User: The target is a UPF0236 family transposase-like protein from Sporolactobacillus putidus, possibly a single domain of it.

Target sequence: MEAWTPVQMSHTTVMHCVRAVGEAQEKQDQDLVTQSANGELEGQRQPPFLFAEADGTFVRGLRKHQQIEVKHFILYEGWVQNGKRRRLKAPYAVMTSRGLDTFWAQAQAAVEQRYRFTQTQVVANSDGGPGYGESYFKDVFCGTKKPVRVQL

Starting minibinder, 70 residues: MLSKKEKRKLIDSLKDKLKELKKKKKKGTFTEEDLDLFIQIPVKIIILLQEEDDDGIVEFVFFFSFLFNN

Predicted complex (target, then binder):
Amino acid sequence: MEAWTPVQMSHTTVMHCVRAVGEAQEKQDQDLVTQSANGELEGQRQPPFLFAEADGTFVRGLRKHQQIEVKHFILYEGWVQNGKRRRLKAPYAVMTSRGLDTFWAQAQAAVEQRYRFTQTQVVANSDGGPGYGESYFKDVFCGTKKPVRVQL
Amino acid sequence: MLSKKEKRKLIDSLKDKLKELKKKKKKGTFTEEDLDLFIQIPVKIIILLQEEDDDGIVEFVFFFSFLFNN
């Protein structure tokens, strides 16, 4: 029997959950970025491959010509066979509506928190748009001794 | 702390809220509070999905991109 009996959550409950998660997320994100900048993050996993993707989705705001970009960074170790289906191996994502520098700092921290990637072959996919070019991926993964392969 | 089942139900409720907010955006009844939720809910869904070690992350990014571009 499921613990949730209502068909849907009330508006007030949704608002409370979003606010509570948002406050904790901002503090945690800032702490991780600071630890990354100080070289304090040390991941446990050492995969032979890491795959990374980054892109943005624009949302029109209420004011004329207002656009807000929600950025995402996706990280995974490859694919595994799950019956007849393939699933991403160890997927992880960073998503934010903050600025570009904050986004890539959070992405770098996420990678460093999870991985010790000195010997890892990195393959990155980019749409090539402003803010998602090759240099950003190479900066995030500069700790690997192998060439960072960026595909457009 | 929420169970995996409780987290999944919360994620589904948040997706439903996004669809509701999209309808408000099309109708022109969208407020500043609605906009803030529309931006922040996808971010919270990603956080919840990562705690489950679920490959639904990529599926959600496609859903989010589709919803926001239409």

What does the site look like?

Reply: The binder's three helices meet a target helix carrying M15, V18 and V21, strands carrying V59, V70, H72 and M95, and nearby loops. Much of this surface is hydrophobic. All structures and binding effects here are computed, not measured.

User: Mutations are in the binder, and their contact partners are the target's. E6, in the first helix, has no steady partner. Real talk, is E6Q bad news for binding?

Reply: No, the prediction is neutral. Q6 finds no partner either, so this charge seems dispensable, although binder I39 loses contact with V59 and V70.

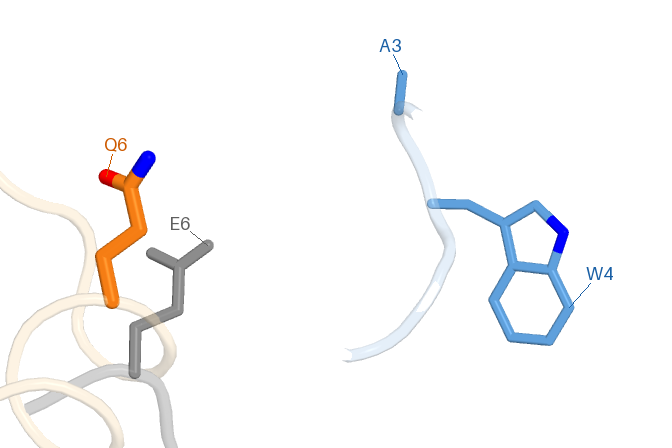
E6Q near target A3 and W4, with the old side chain gray, the new one orange and target residues blue. The close-ups each come from a single predicted structure, whose polar contacts are dashed; some don't hold up in repeat predictions, and the text doesn't count them.

User: F38, in the second helix, rests against V59. Basic question: what does F38N do to affinity?

Reply: It reduces predicted affinity, and no reliable pose emerges. Small, polar asparagine is probably a poor substitute for a ring covering hydrophobic surface.

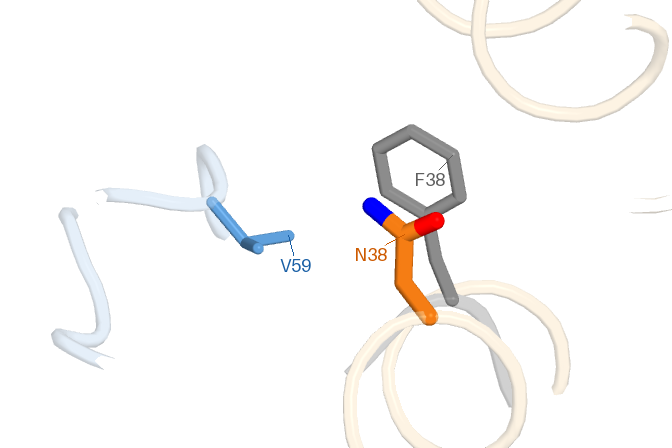
F38N beside target V59.

User: K44, in the same helix, lies against V21 and G22. Is the K44R variant a stronger binder?

Reply: No, it is predicted to bind about as well. Arginine keeps those contacts, presumably because both side chains have a long hydrocarbon stem.

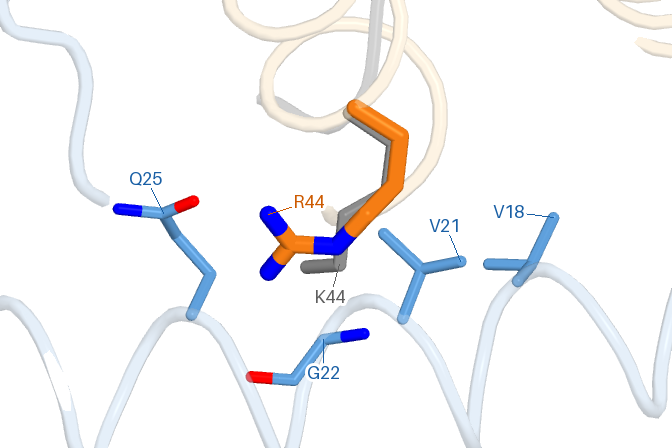
K44R with target V18, V21, G22 and Q25.

User: K25, in the first helix, hydrogen-bonds to R60's backbone, close to its like charge. What is the expected outcome of K25M?

Reply: Probably diminished binding, with no dependable pose. Methionine removes the repulsion but cannot donate that hydrogen bond, which may matter more.

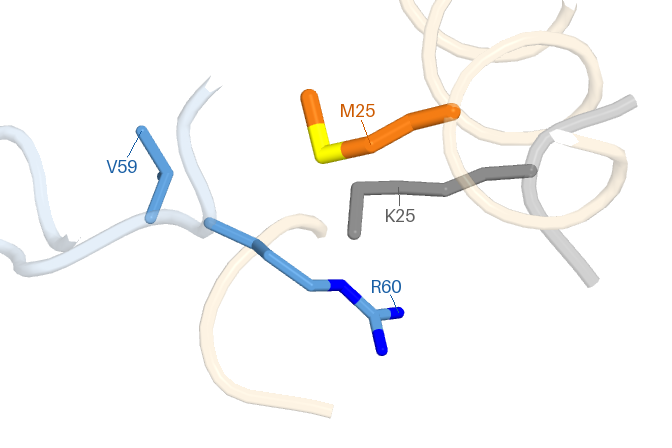
K25M near target V59 and R60.

User: L37, in the second helix, contacts M15 and V18. Will the target be bound less tightly after L37P?

Reply: Yes, less tightly in the prediction, and the binder's placement becomes uncertain. Proline likely disturbs the helix while removing leucine's hydrophobic reach.

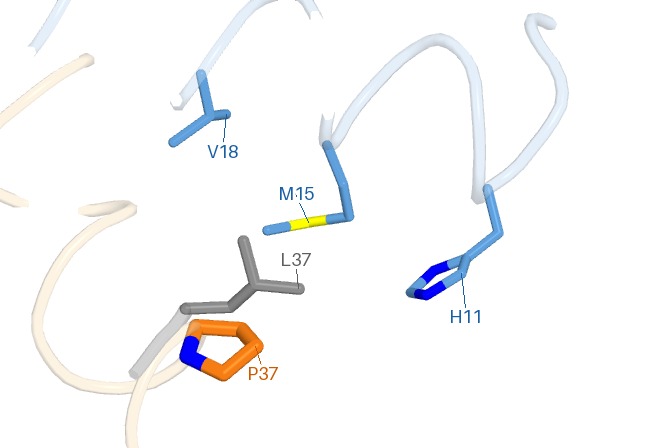
L37P with target H11, M15 and V18.

User: F68, in the third helix, sits against T57 and V59. Is F68L bad news?

Reply: No, predicted binding holds. Leucine touches the same residues, so a ring seems unnecessary. Elsewhere, binder D54 gains P91, while binder I39, Q50 and F64 lose contacts.

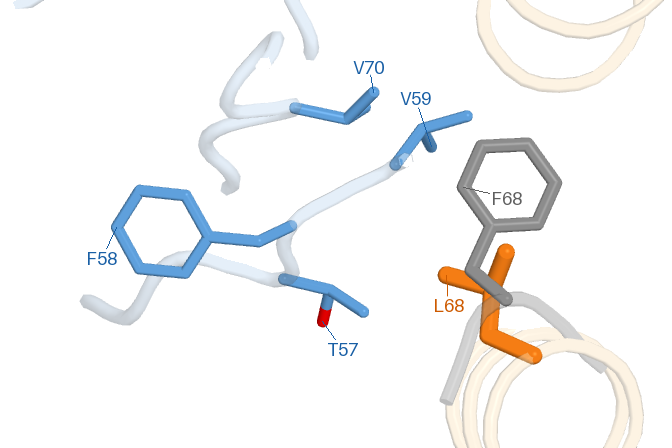
F68L with target T57, F58, V59 and V70.

User: P42, in the second helix, only grazes M95. What does P42G do to affinity?

Reply: Predicted affinity falls, without a trustworthy pose. So faint a contact hardly explains this; flexible glycine may loosen the local helix shape.

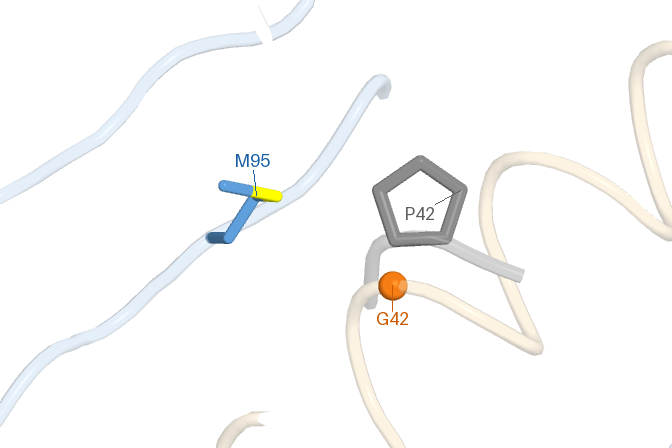
P42G beside target M95.

User: K9, in the first helix, leans on W4. Does K9E make a stronger binder?

Reply: No, the modelled binding is similar. E9 has no lasting contact and binder L37 loses V18, suggesting neither interaction is essential.

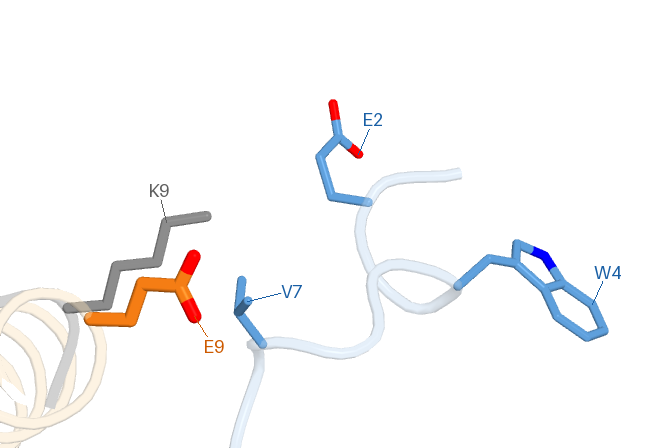
K9E near target E2, W4 and V7.

User: L14, further along, brushes V14 and V18. What is expected of L14A?

Reply: Probably unchanged binding. Alanine loses those light contacts, which likely contribute little. Binder L37 and K44 also shed contacts, while binder V43 and I57 gain some.

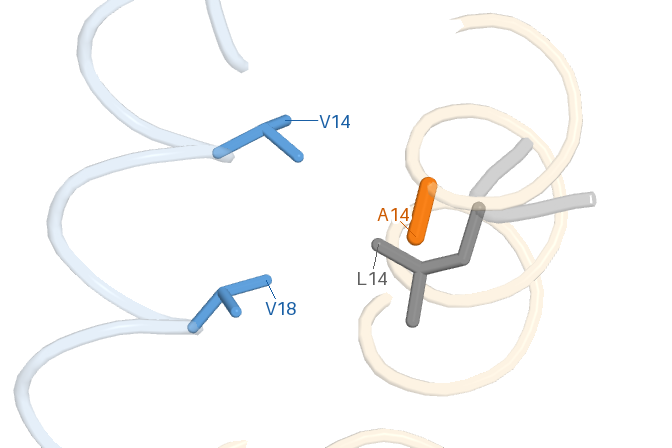
L14A with target V14 and V18.

User: S65, in the third helix, hydrogen-bonds to T57. Is the target held less tightly after S65R?

Reply: No, more tightly by prediction, making this the current lead. Arginine forms a salt bridge with target D55 and lies against H72. Its length and charge plausibly outweigh losing serine's bond and binder S13's contact with M9.

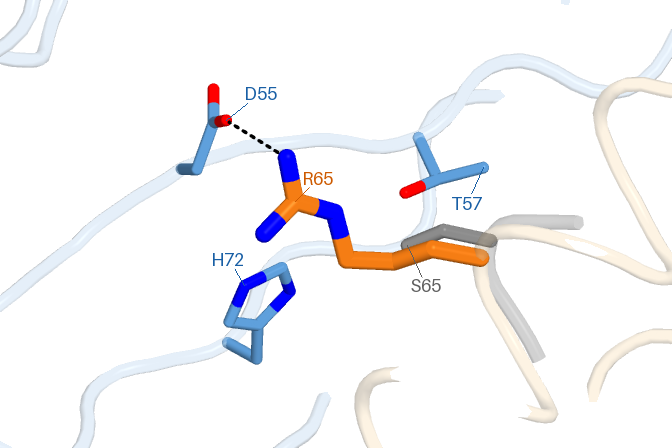
S65R with target D55, T57 and H72.

User: In the current lead, first-helix L10 just skims V14. Is L10Y bad news for binding?

Reply: Yes, predicted binding suffers. Tyrosine reaches M9 and binder E33 gains M15, so the contacts don't explain the decline.

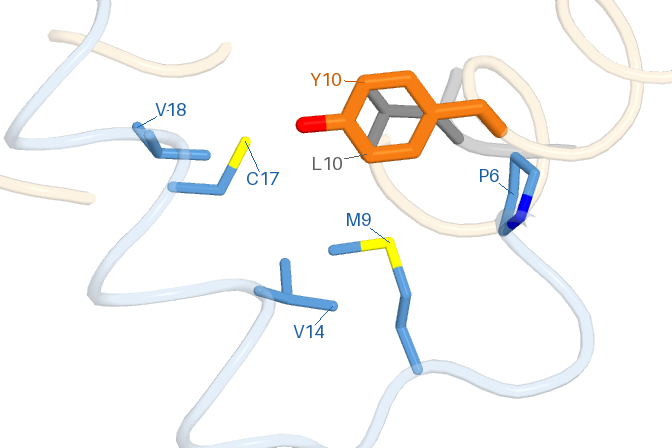
L10Y with target P6, M9, V14, C17 and V18.

User: L37 now rests on M15. What does L37M do to affinity?

Reply: It leaves predicted affinity about the same. Methionine keeps the contact and, unlike proline, suits a helix, which probably explains the tolerance.

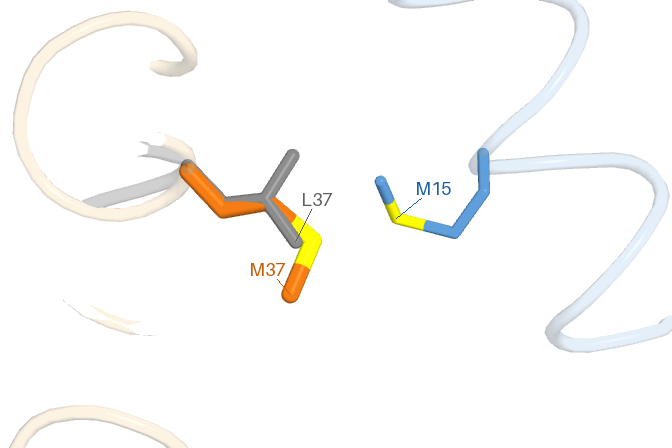
L37M beside target M15.

User: F62, in the third helix, has no consistent target contact. Is the F62Y variant a stronger binder?

Reply: Yes, it is predicted to be stronger and becomes the current lead, keeping S65R. Tyrosine lightly touches E53, while binder S13 regains M9 and binder V58 contacts I74. The hydroxyl may suit the acidic neighbor, though this contact is faint.

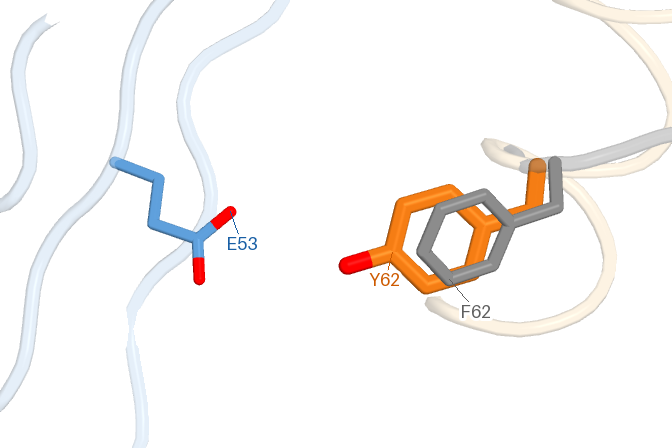
F62Y near target E53.

User: E32, early in the second helix, lies against L62. What is the expected outcome of E32N?

Reply: Probably diminished binding. The pose shifts, and N32 hydrogen-bonds to R86's backbone through both its backbone and side chain. Binder L10, S13 and K25 lose their contacts with C17, M9 and R60, which the new bonds apparently cannot offset.

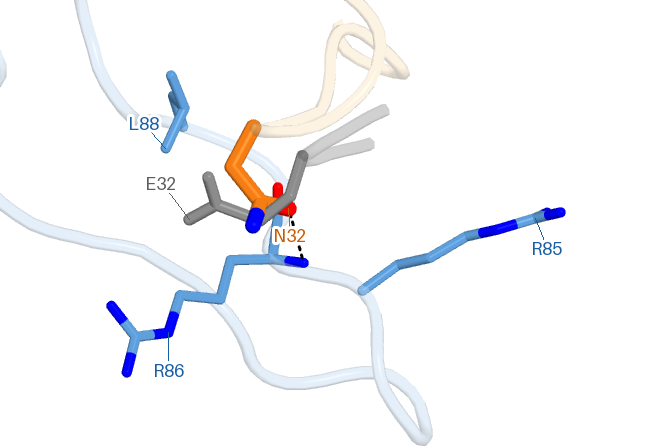
E32N with target R85, R86 and L88, the old binder overlaid on the new pose.

User: L35, a turn along, nestles against G61 and I68. Will binding be looser after L35S?

Reply: Yes, far looser in the prediction, with no convincing pose. Serine is probably too small and polar to replace this hydrophobic anchor.

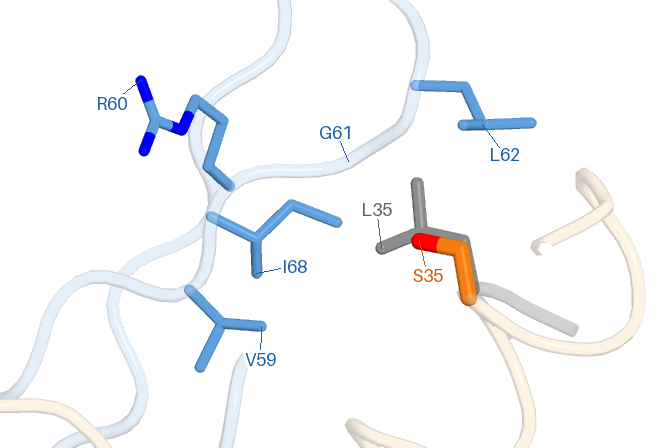
L35S with target V59, R60, G61, L62 and I68.

User: Nearby E33 hydrogen-bonds to H11. Real talk, is E33A bad news?

Reply: No, it is computed to be neutral. Alanine only grazes H11, so the bond seems to add little.

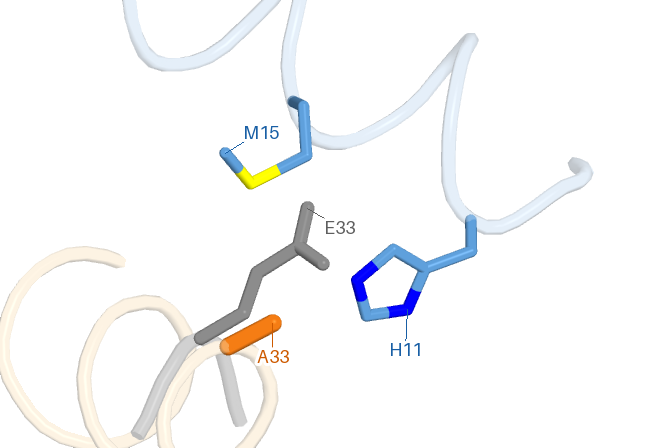
E33A near target H11 and M15.

User: Q50, late in the second helix, contacts Y92 and A93 and hydrogen-bonds to A93's backbone. What does Q50S do to affinity?

Reply: It raises predicted affinity and joins the current lead. Serine merely brushes Y92, but binder F38, P42 and I57 gain contacts with V70, M95 and P91. A smaller residue may let the helices settle better, even though binder F30 loses L62, binder Q40 loses its bond to S97, and binder R65 its bridge to target D55.

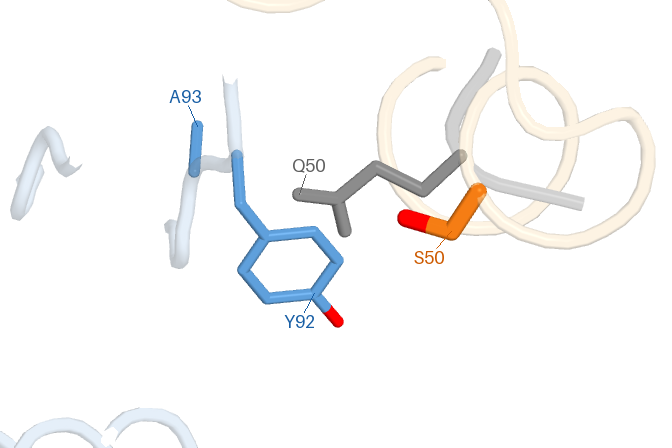
Q50S beside target Y92 and A93.

User: V43, midway along that helix, touches M95. Is V43I a stronger binder?

Reply: Yes, stronger by prediction, so it is carried forward too. Isoleucine reaches both M95 and T96, and binder R65 settles against H72. The extra carbon likely fills spare room.

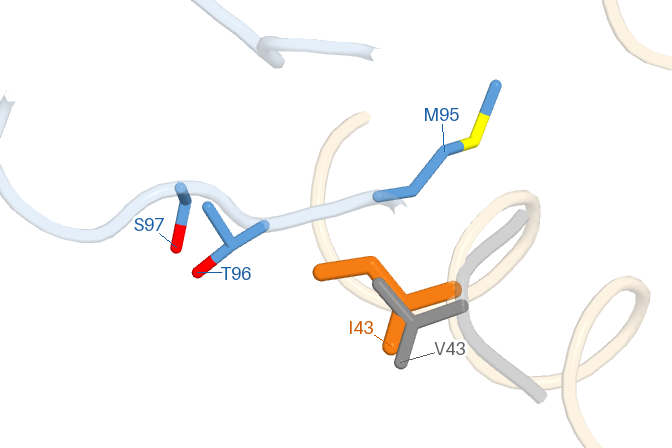
V43I with target M95, T96 and S97.

User: In this lead, L35 sits against G61 and L62. What is expected of L35S here?

Reply: Probably greatly diminished binding. Serine makes only glancing contact with R60, G61 and L62. Binder F30 regains L62, but binder K25 loses V59 and binder F38 loses T57 and V70, suggesting leucine also helps seat its neighbors.

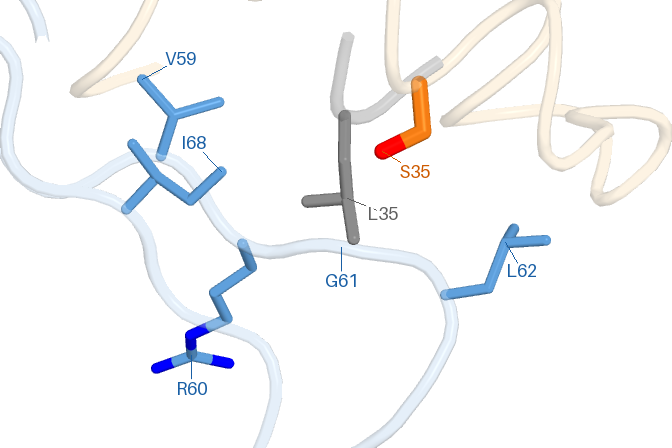
L35S in the updated lead, with target V59, R60, G61, L62 and I68.

User: Which design comes out best overall?

Reply: V43I/Q50S/F62Y/S65R, predicted to bind far better than the start, with a confidently modelled interface.

Final sequence: MLSKKEKRKLIDSLKDKLKELKKKKKKGTFTEEDLDLFIQIPIKIIILLSEEDDDGIVEFVYFFRFLFNN

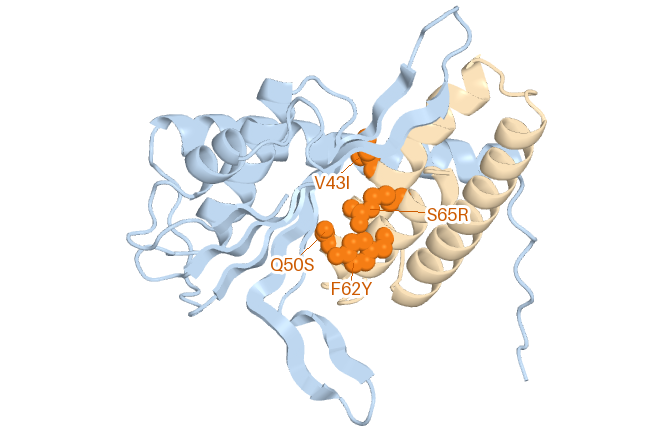
The final complex, with the target pale blue, the binder pale orange and the changed side chains as orange spheres.

User: So what does this target want from a binder?

Reply: The predictions favor a hydrophobic core: binder L35 against the G61 and L62 loop, F38 over V59 and V70, and isoleucine at 43 against M95 and T96. Binder I46, I57, V58, V61 and F64 extend that core across the strands, though no mutation tests them. Leucine or methionine works at binder position 37, lysine or arginine at 44, and phenylalanine or leucine at 68.

At the polar edge, they favor binder Y62 and R65, which both end up engaging target E53, with R65 also hydrogen-bonding to H72. Small serine is preferred to glutamine at binder position 50.

They favor keeping binder K25, E32 and P42, and avoiding small polar residues at 35 and 38, proline at 37 and tyrosine at 10. Binder positions 6, 9, 14 and 33 tolerate the changes tried.